# Side-chain changes in an antibody Fv against a bacterial PIN domain-containing protein

Target sequence, from a bacterial PIN domain-containing protein: MRCLIDTNILISAALFPASVPAQAFFKAVTPPHDAVVCDYSFDEMRRVFNRKFPNRIPDFERFVSTMALSVDIVATPPEGEEEAQGDEAKIRDMKDRPIYRAAVAAKVDAILTGDKDFLESGIIQPAMLTVAEFMRTA

Starting Fv: VH: EVQLVESGGGLVQPGGSLKLSCAASGFTFSKYGMNWVRQAPGKGLEWVARIEYDGDYIDTYYADSVKDRFTISRDDSKNTAYLQMNNLKTEDTAVYYCARDARYRPYQLDYWGQGTLVTVSS VL: QTVVTQEPSLTVSPGGTVTLTCGSSTGAIAAENTYNWVQQKPGQAPRGLIGSLGVHFSGTPARFSGSLLGGKAALTLSGVQPEDEAEYYCLLYVGFTAVFGGGTKLTVL

Predicted structure:
């Protein structure tokens, strides 16, 4: 399964290596799965660590450099002033739309997320999976 | 058409103050990070300051050379970024450019203004 | 303090191919890093060319390409034109600030 991993899962994995989000991350980077991370997520992670966990910035840097060896890092597609159309319009939080765009451009099967904006969107493809749902797959 | 127009440059004595403006048009200003970059005469580019675009978290960042002397700000209702420069030194003499972050891409400066000259001299 | 290093000058014939590099004193530049290329023609304001992962900014000619090469960011010009004579700067995101390289003067002869 080709999965784009949402920023909050990456943050949890970086902070808590023994956590369920970290286990989901390791499953996603292990064949037959294929993990995708967009460049927008690095900026979001850095902002969260700076504001909420400034003493953990070395852990963030270590996680990102290690992760880069294991995931497909994709560019978030450029966004102009155009209004969202089709399934993207179902993503109500404007800050989540870059992640959705990257997932579509990377042709992922699923987005791994705990964000209700994705989970309640009604979007069928890519699939919106929680960590628990993903851990139950083969 | 994206446009950035800097103003407020001029001649000032060491220890003085000056406030630069960057008027933006052709895009939704409130959704973009903004930067100031300077170029001393005959020299290369030096990044000076950046302000975030996120209304919940309007963070600012500074080069060490200007920290505690310069303040970047923005007024989204006026589509304008500002650089307040205090305690100016002769080494602050430069053309000051404003530059926009590409959408969702911090420090990826896609559009630039034409610059405004600041001269710090006795 | 991170130092960003670029070739001071390079020369290329019209129609030729040249690659500019951008290295960091604090480690390799890789796919997770944020950087971009800026062009400044003589007597003009700078303009953005290419961002991280080789993404073109609006209006950047197709003859420009961005890549990673041996732990450095690389800007390749294929089919160089006389109007490409300019100074090229690399900007690297470090921590929460940014550092420009010294610039590469590209001469087209």

The site lay mainly on helices that presented acidic D39 and D43, aromatic Y40 and F42, and basic R46, R47, R51 and K95. It extended over I73, in a strand, to a loop carrying E79 and E81. Target residues appear without a prefix, while H: and L: mark the binder's heavy and light chains, numbered sequentially rather than by an antibody convention. All structures and binding effects described here were computed, not measured.

Each variant was compared with its parent, the best design at that point, beginning with the starting Fv.

## L:A31V

The first change enlarged L:A31, a CDR-L1 residue resting against I73, to valine. Our model estimated that L:A31V did not appreciably alter binding. Valine touched the same isoleucine and found no further partner for its added methyl groups, so alanine was retained.

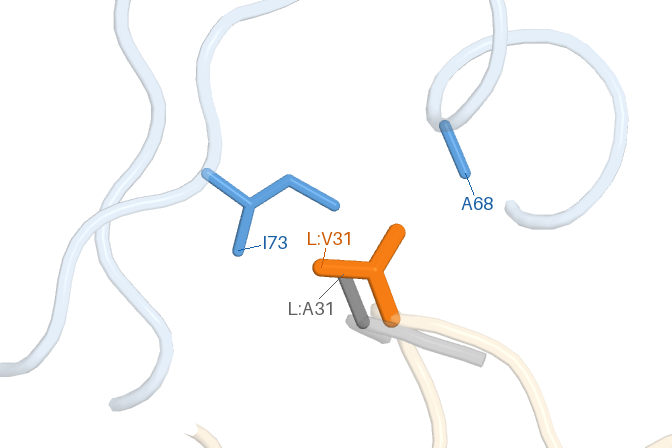
L:A31V beside target A68 and I73, with the old side chain in gray, the new one in orange and target residues in blue. In every panel, a dashed line is a polar contact in that particular model; a bond that most other predictions lack is treated as absent in the text.

## H:Y32V

H:Y32 in CDR-H1, which hydrogen-bonded to E81, was replaced with valine. The change made predicted binding no different and was not kept. Valine had no stable target contact, while H:E52 came to lie against R47. The tyrosine's hydrogen bond may have been dispensable, or its loss offset.

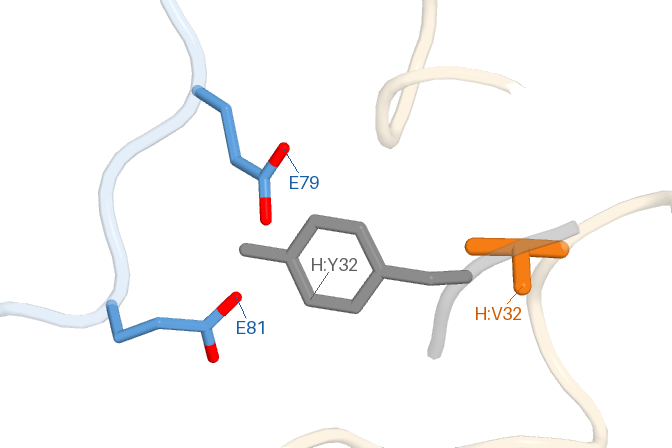
H:Y32V with target E79 and E81.

## H:Y104R

Arginine replaced H:Y104, a CDR-H3 residue that lay against Y40, E79 and P98 and hydrogen-bonded to E79. The predicted affinity conferred by H:Y104R roughly equalled that of the parent. Arginine still touched Y40 and P98 and formed a salt bridge with E79, but it also approached R101, so attraction and repulsion may have cancelled. Tyrosine stayed.

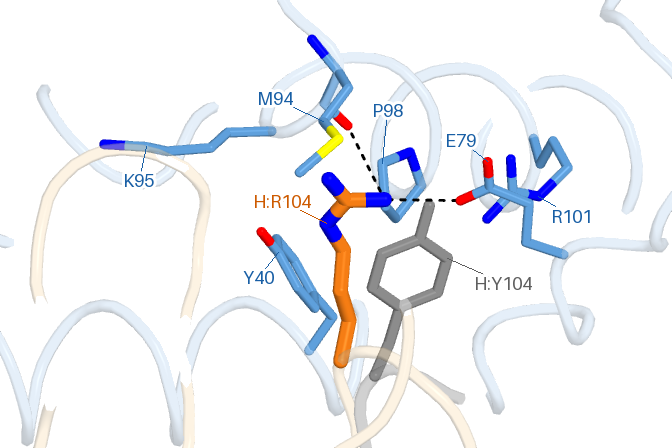
H:Y104R among target Y40, E79, M94, K95, P98 and R101.

## H:Y57Q

In CDR-H2, H:Y57 leaned on R51 and was changed to glutamine. The H:Y57Q variant was essentially no different from the parent in modelled binding. Glutamine only grazed R51, and a close approach between the like charges of H:E52 and D43 disappeared. The aromatic contact seemed inessential, and the change was not adopted.

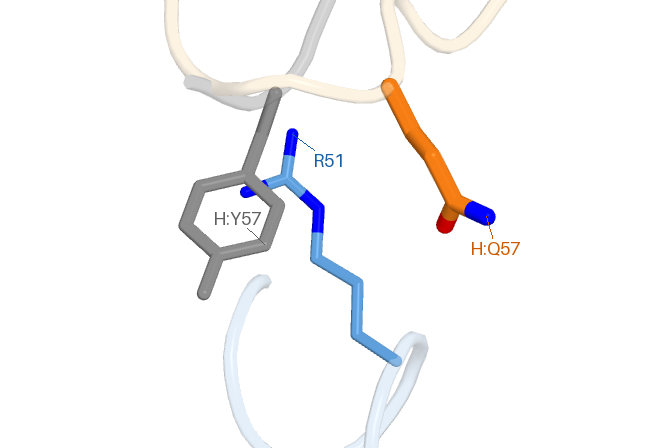
H:Y57Q next to target R51.

## H:D59R

H:D59, also in CDR-H2, formed a salt bridge with R51; arginine reversed its charge. H:D59R left the binder's predicted hold on the target looser than the parent's. The variant could not be positioned reliably, so its contacts offered no explanation. Trading an ion pair for repulsion from R51 was a plausible cause, and aspartate was kept.

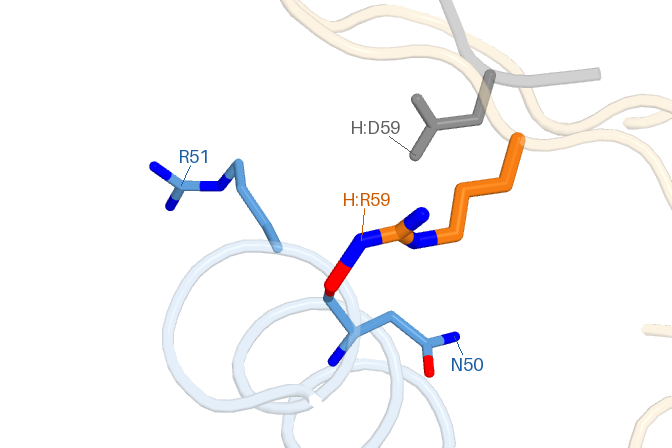
H:D59R with target N50 and R51.

## H:T28N

Asparagine replaced H:T28, another CDR-H1 residue hydrogen-bonded to E81. Against the target, the H:T28N form was predicted to perform on a par with the parent. Asparagine made no lasting contact, and L:Y93 parted from R46. As with H:Y32V, losing one bond to E81 appeared tolerable. Threonine remained.

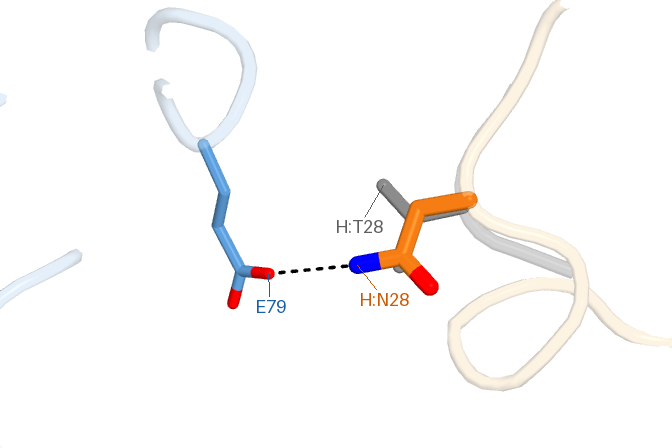
H:T28N near target E79, with the parent superposed on the variant's pose.

## H:R103T

H:R103 in CDR-H3, which lay against E79 and formed a salt bridge with it, became threonine. Our model estimated that H:R103T left binding about the same. Threonine still touched E79 without the ion pair, suggesting that this charge pairing contributed little overall. The parent was unchanged.

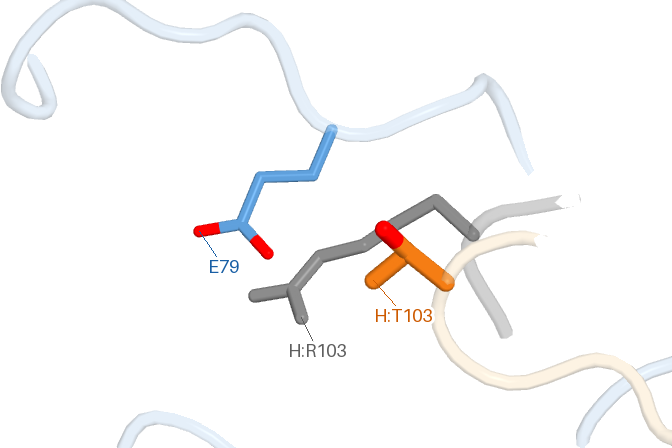
H:R103T beside target E79.

## L:L53N

L:L53 in CDR-L2 contacted D39, V74 and A75 and was changed to asparagine. This made predicted binding stronger, and the variant became the new parent.

Asparagine stayed against A75 and hydrogen-bonded to D39; an amide probably suited that carboxylate better than a hydrocarbon of similar size. Elsewhere, H:D54 paired with R47, H:Y104 met K95, H:R105 settled against D39, and H:E52 no longer lay close to D43. The H:R105 bond to the T76 backbone and the L:F96 contact with R46 were lost. The gain may therefore have reflected wider adjustments as well as the new bond.

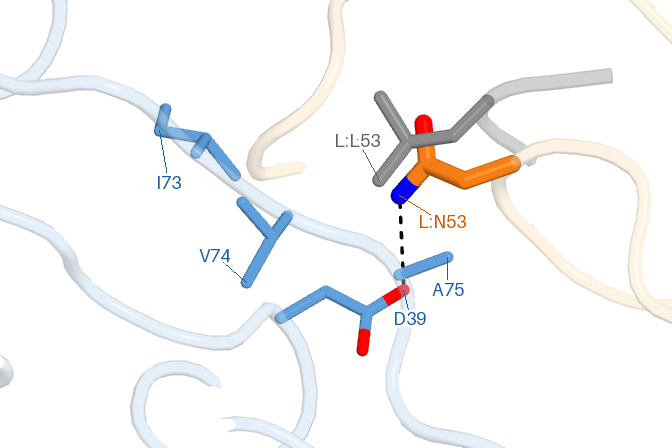
L:L53N with target D39, I73, V74 and A75.

## L:E32S

In the new parent, L:E32 of CDR-L1 lay against F42 and V64, with a backbone hydrogen bond to R46. It was shortened to serine. The computed affinity conferred by L:E32S far exceeded that of the parent, and the change was carried forward alongside L:L53N.

Serine touched only F42. H:Y104 gained packing against E79 but left K95, the H:D54 salt bridge to R47 disappeared, and L:F96 left I57. Added contacts thus did not readily explain the gain. More likely, a long, charged side chain had fitted this hydrophobic patch poorly.

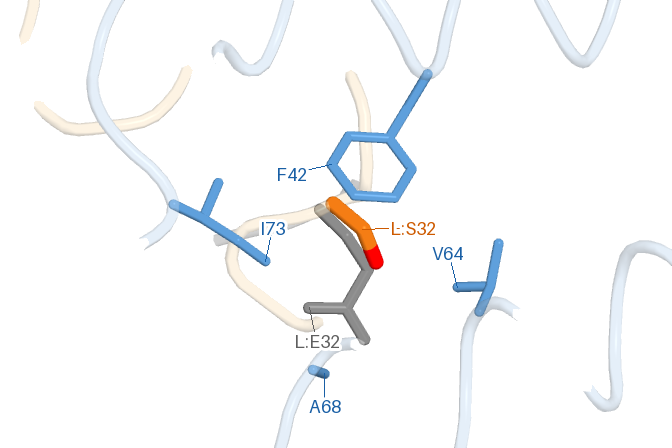
L:E32S with target F42, V64, A68 and I73.

## H:R103N

H:R103, now hydrogen-bonded to the G80 backbone, was changed to asparagine. The H:R103N variant was comparable to the parent in predicted binding and was not kept. Asparagine touched P78 and bonded to the E79 backbone. E81 lost its hydrogen bonds with H:T28 and H:Y32 but gained one with L:S58, suggesting that this target loop accepted alternative polar partners.

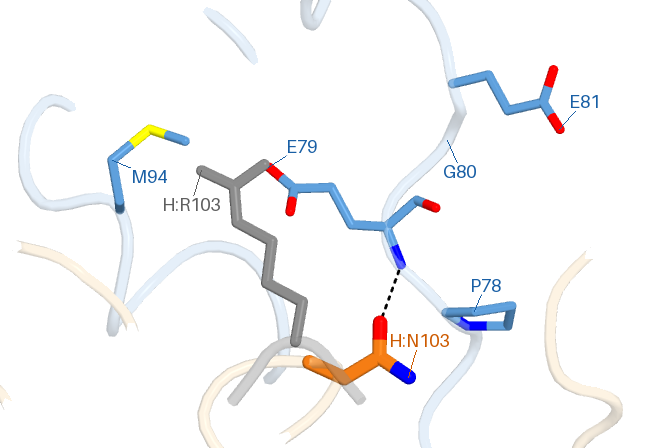
H:R103N with target P78, E79, G80, E81 and M94.

## H:R105G

Glycine replaced H:R105 of CDR-H3, which rested against D39 and Y40 and formed salt bridges with D39 and D43. H:R105G left the modelled hold on the target far looser than the parent's, so arginine was retained.

Glycine scarcely reached Y40 and D43. The H:Y104 bond to the M94 backbone also disappeared, as did the contacts of H:P106 with D43 and L:Y93 with R46. New interactions of H:D56 with K95 and L:F96 with R46 did not compensate. Arginine probably anchored the loop between the two aspartates, and glycine's flexibility may have added to the loss.

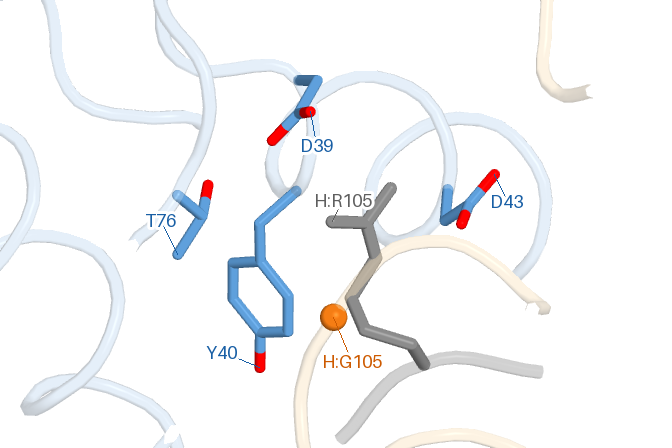
H:R105G with target D39, Y40, D43 and T76.

## L:F96Y

L:F96 in CDR-L3 lay against N50, and the change to tyrosine gave its ring a hydroxyl. The L:F96Y form was expected to perform about as well as the parent against the target. Tyrosine kept the contact and hydrogen-bonded to the N50 backbone, while H:Y32 lost its packing against E81. The new bond may merely have replaced one to water. Phenylalanine stayed.

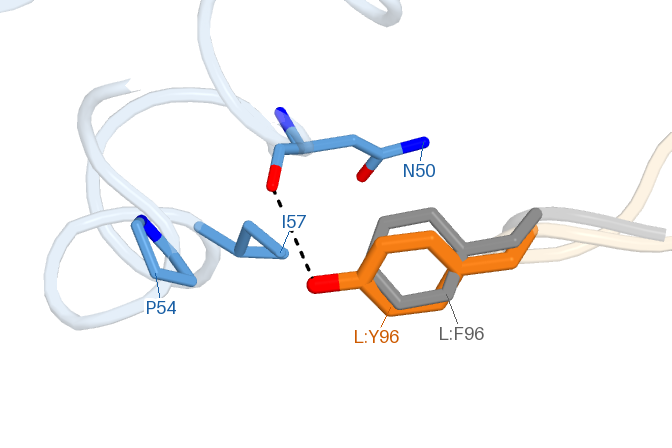
L:F96Y near target N50, P54 and I57.

## H:P106V

H:P106, which touched D43 from CDR-H3, was replaced with valine. Our model estimated that H:P106V diminished binding. Valine also touched D43, so the contacts did not account for the decline. Proline, which was kept, may have restrained the backbone in a shape that positioned neighbouring H:R105.

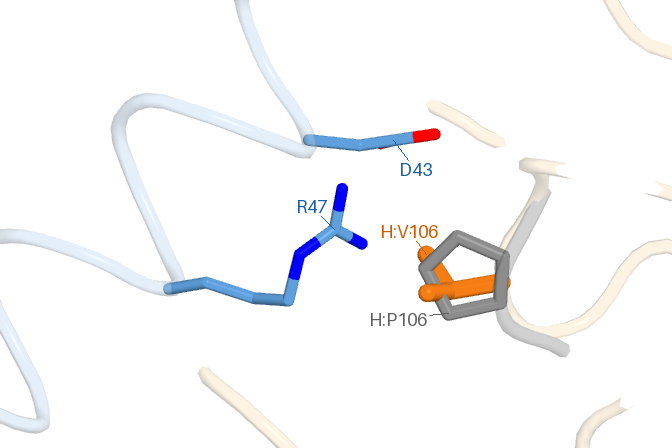
H:P106V beside target D43 and R47.

## L:S32I

L:S32, in contact with F42, was enlarged to isoleucine. This made predicted binding far weaker, and serine was retained. Isoleucine touched F42 and V64 and made a backbone hydrogen bond to R46, while H:Y104 returned to K95, all features seen earlier with glutamate. Because both a charged and a hydrophobic residue fared much worse than serine, bulk seemed a likelier common cause than charge.

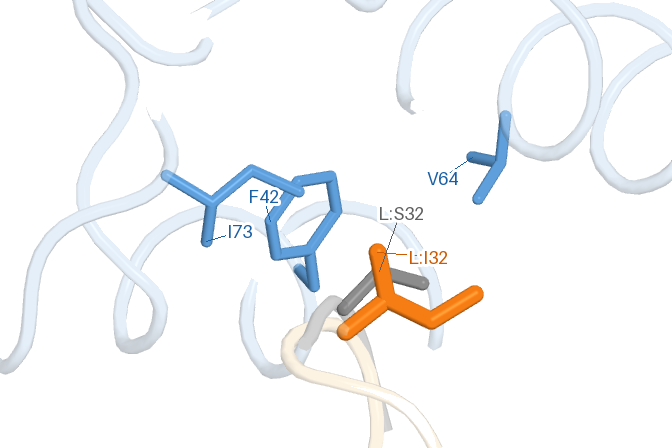
L:S32I with target F42, V64 and I73.

## Final design and target preferences

The best design combined L:L53N and L:E32S. It was predicted to bind far better than the starting Fv, with a confidently modelled interface.

Final Fv: VH: EVQLVESGGGLVQPGGSLKLSCAASGFTFSKYGMNWVRQAPGKGLEWVARIEYDGDYIDTYYADSVKDRFTISRDDSKNTAYLQMNNLKTEDTAVYYCARDARYRPYQLDYWGQGTLVTVSS VL: QTVVTQEPSLTVSPGGTVTLTCGSSTGAIAASNTYNWVQQKPGQAPRGLIGSNGVHFSGTPARFSGSLLGGKAALTLSGVQPEDEAEYYCLLYVGFTAVFGGGTKLTVL

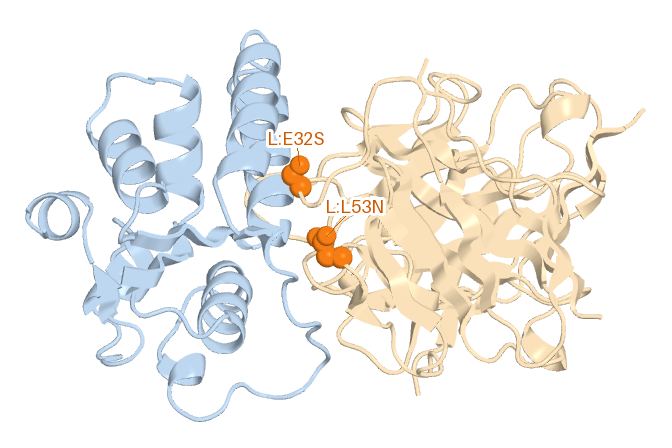
The final complex, with the target in pale blue, the binder in pale orange and side chains differing from the start as orange spheres.

The predictions favored a binder that complemented the charges on the target's helices: arginine at H:105 for D39 and D43, aspartate at H:59 for R51, and a hydrogen-bonding asparagine at L:53 for D39. They also favored proline at H:106 and a small serine at L:32 against F42.

The individual changes tried at H:28, H:32, H:57, H:103, H:104, L:31 and L:96 were tolerated without predicted benefit, even when they added a hydrogen bond or salt bridge. The predictions argued against bulk at L:32, leucine at L:53, a positive charge at H:59, removal of the H:105 side chain, and valine in place of the H:106 proline.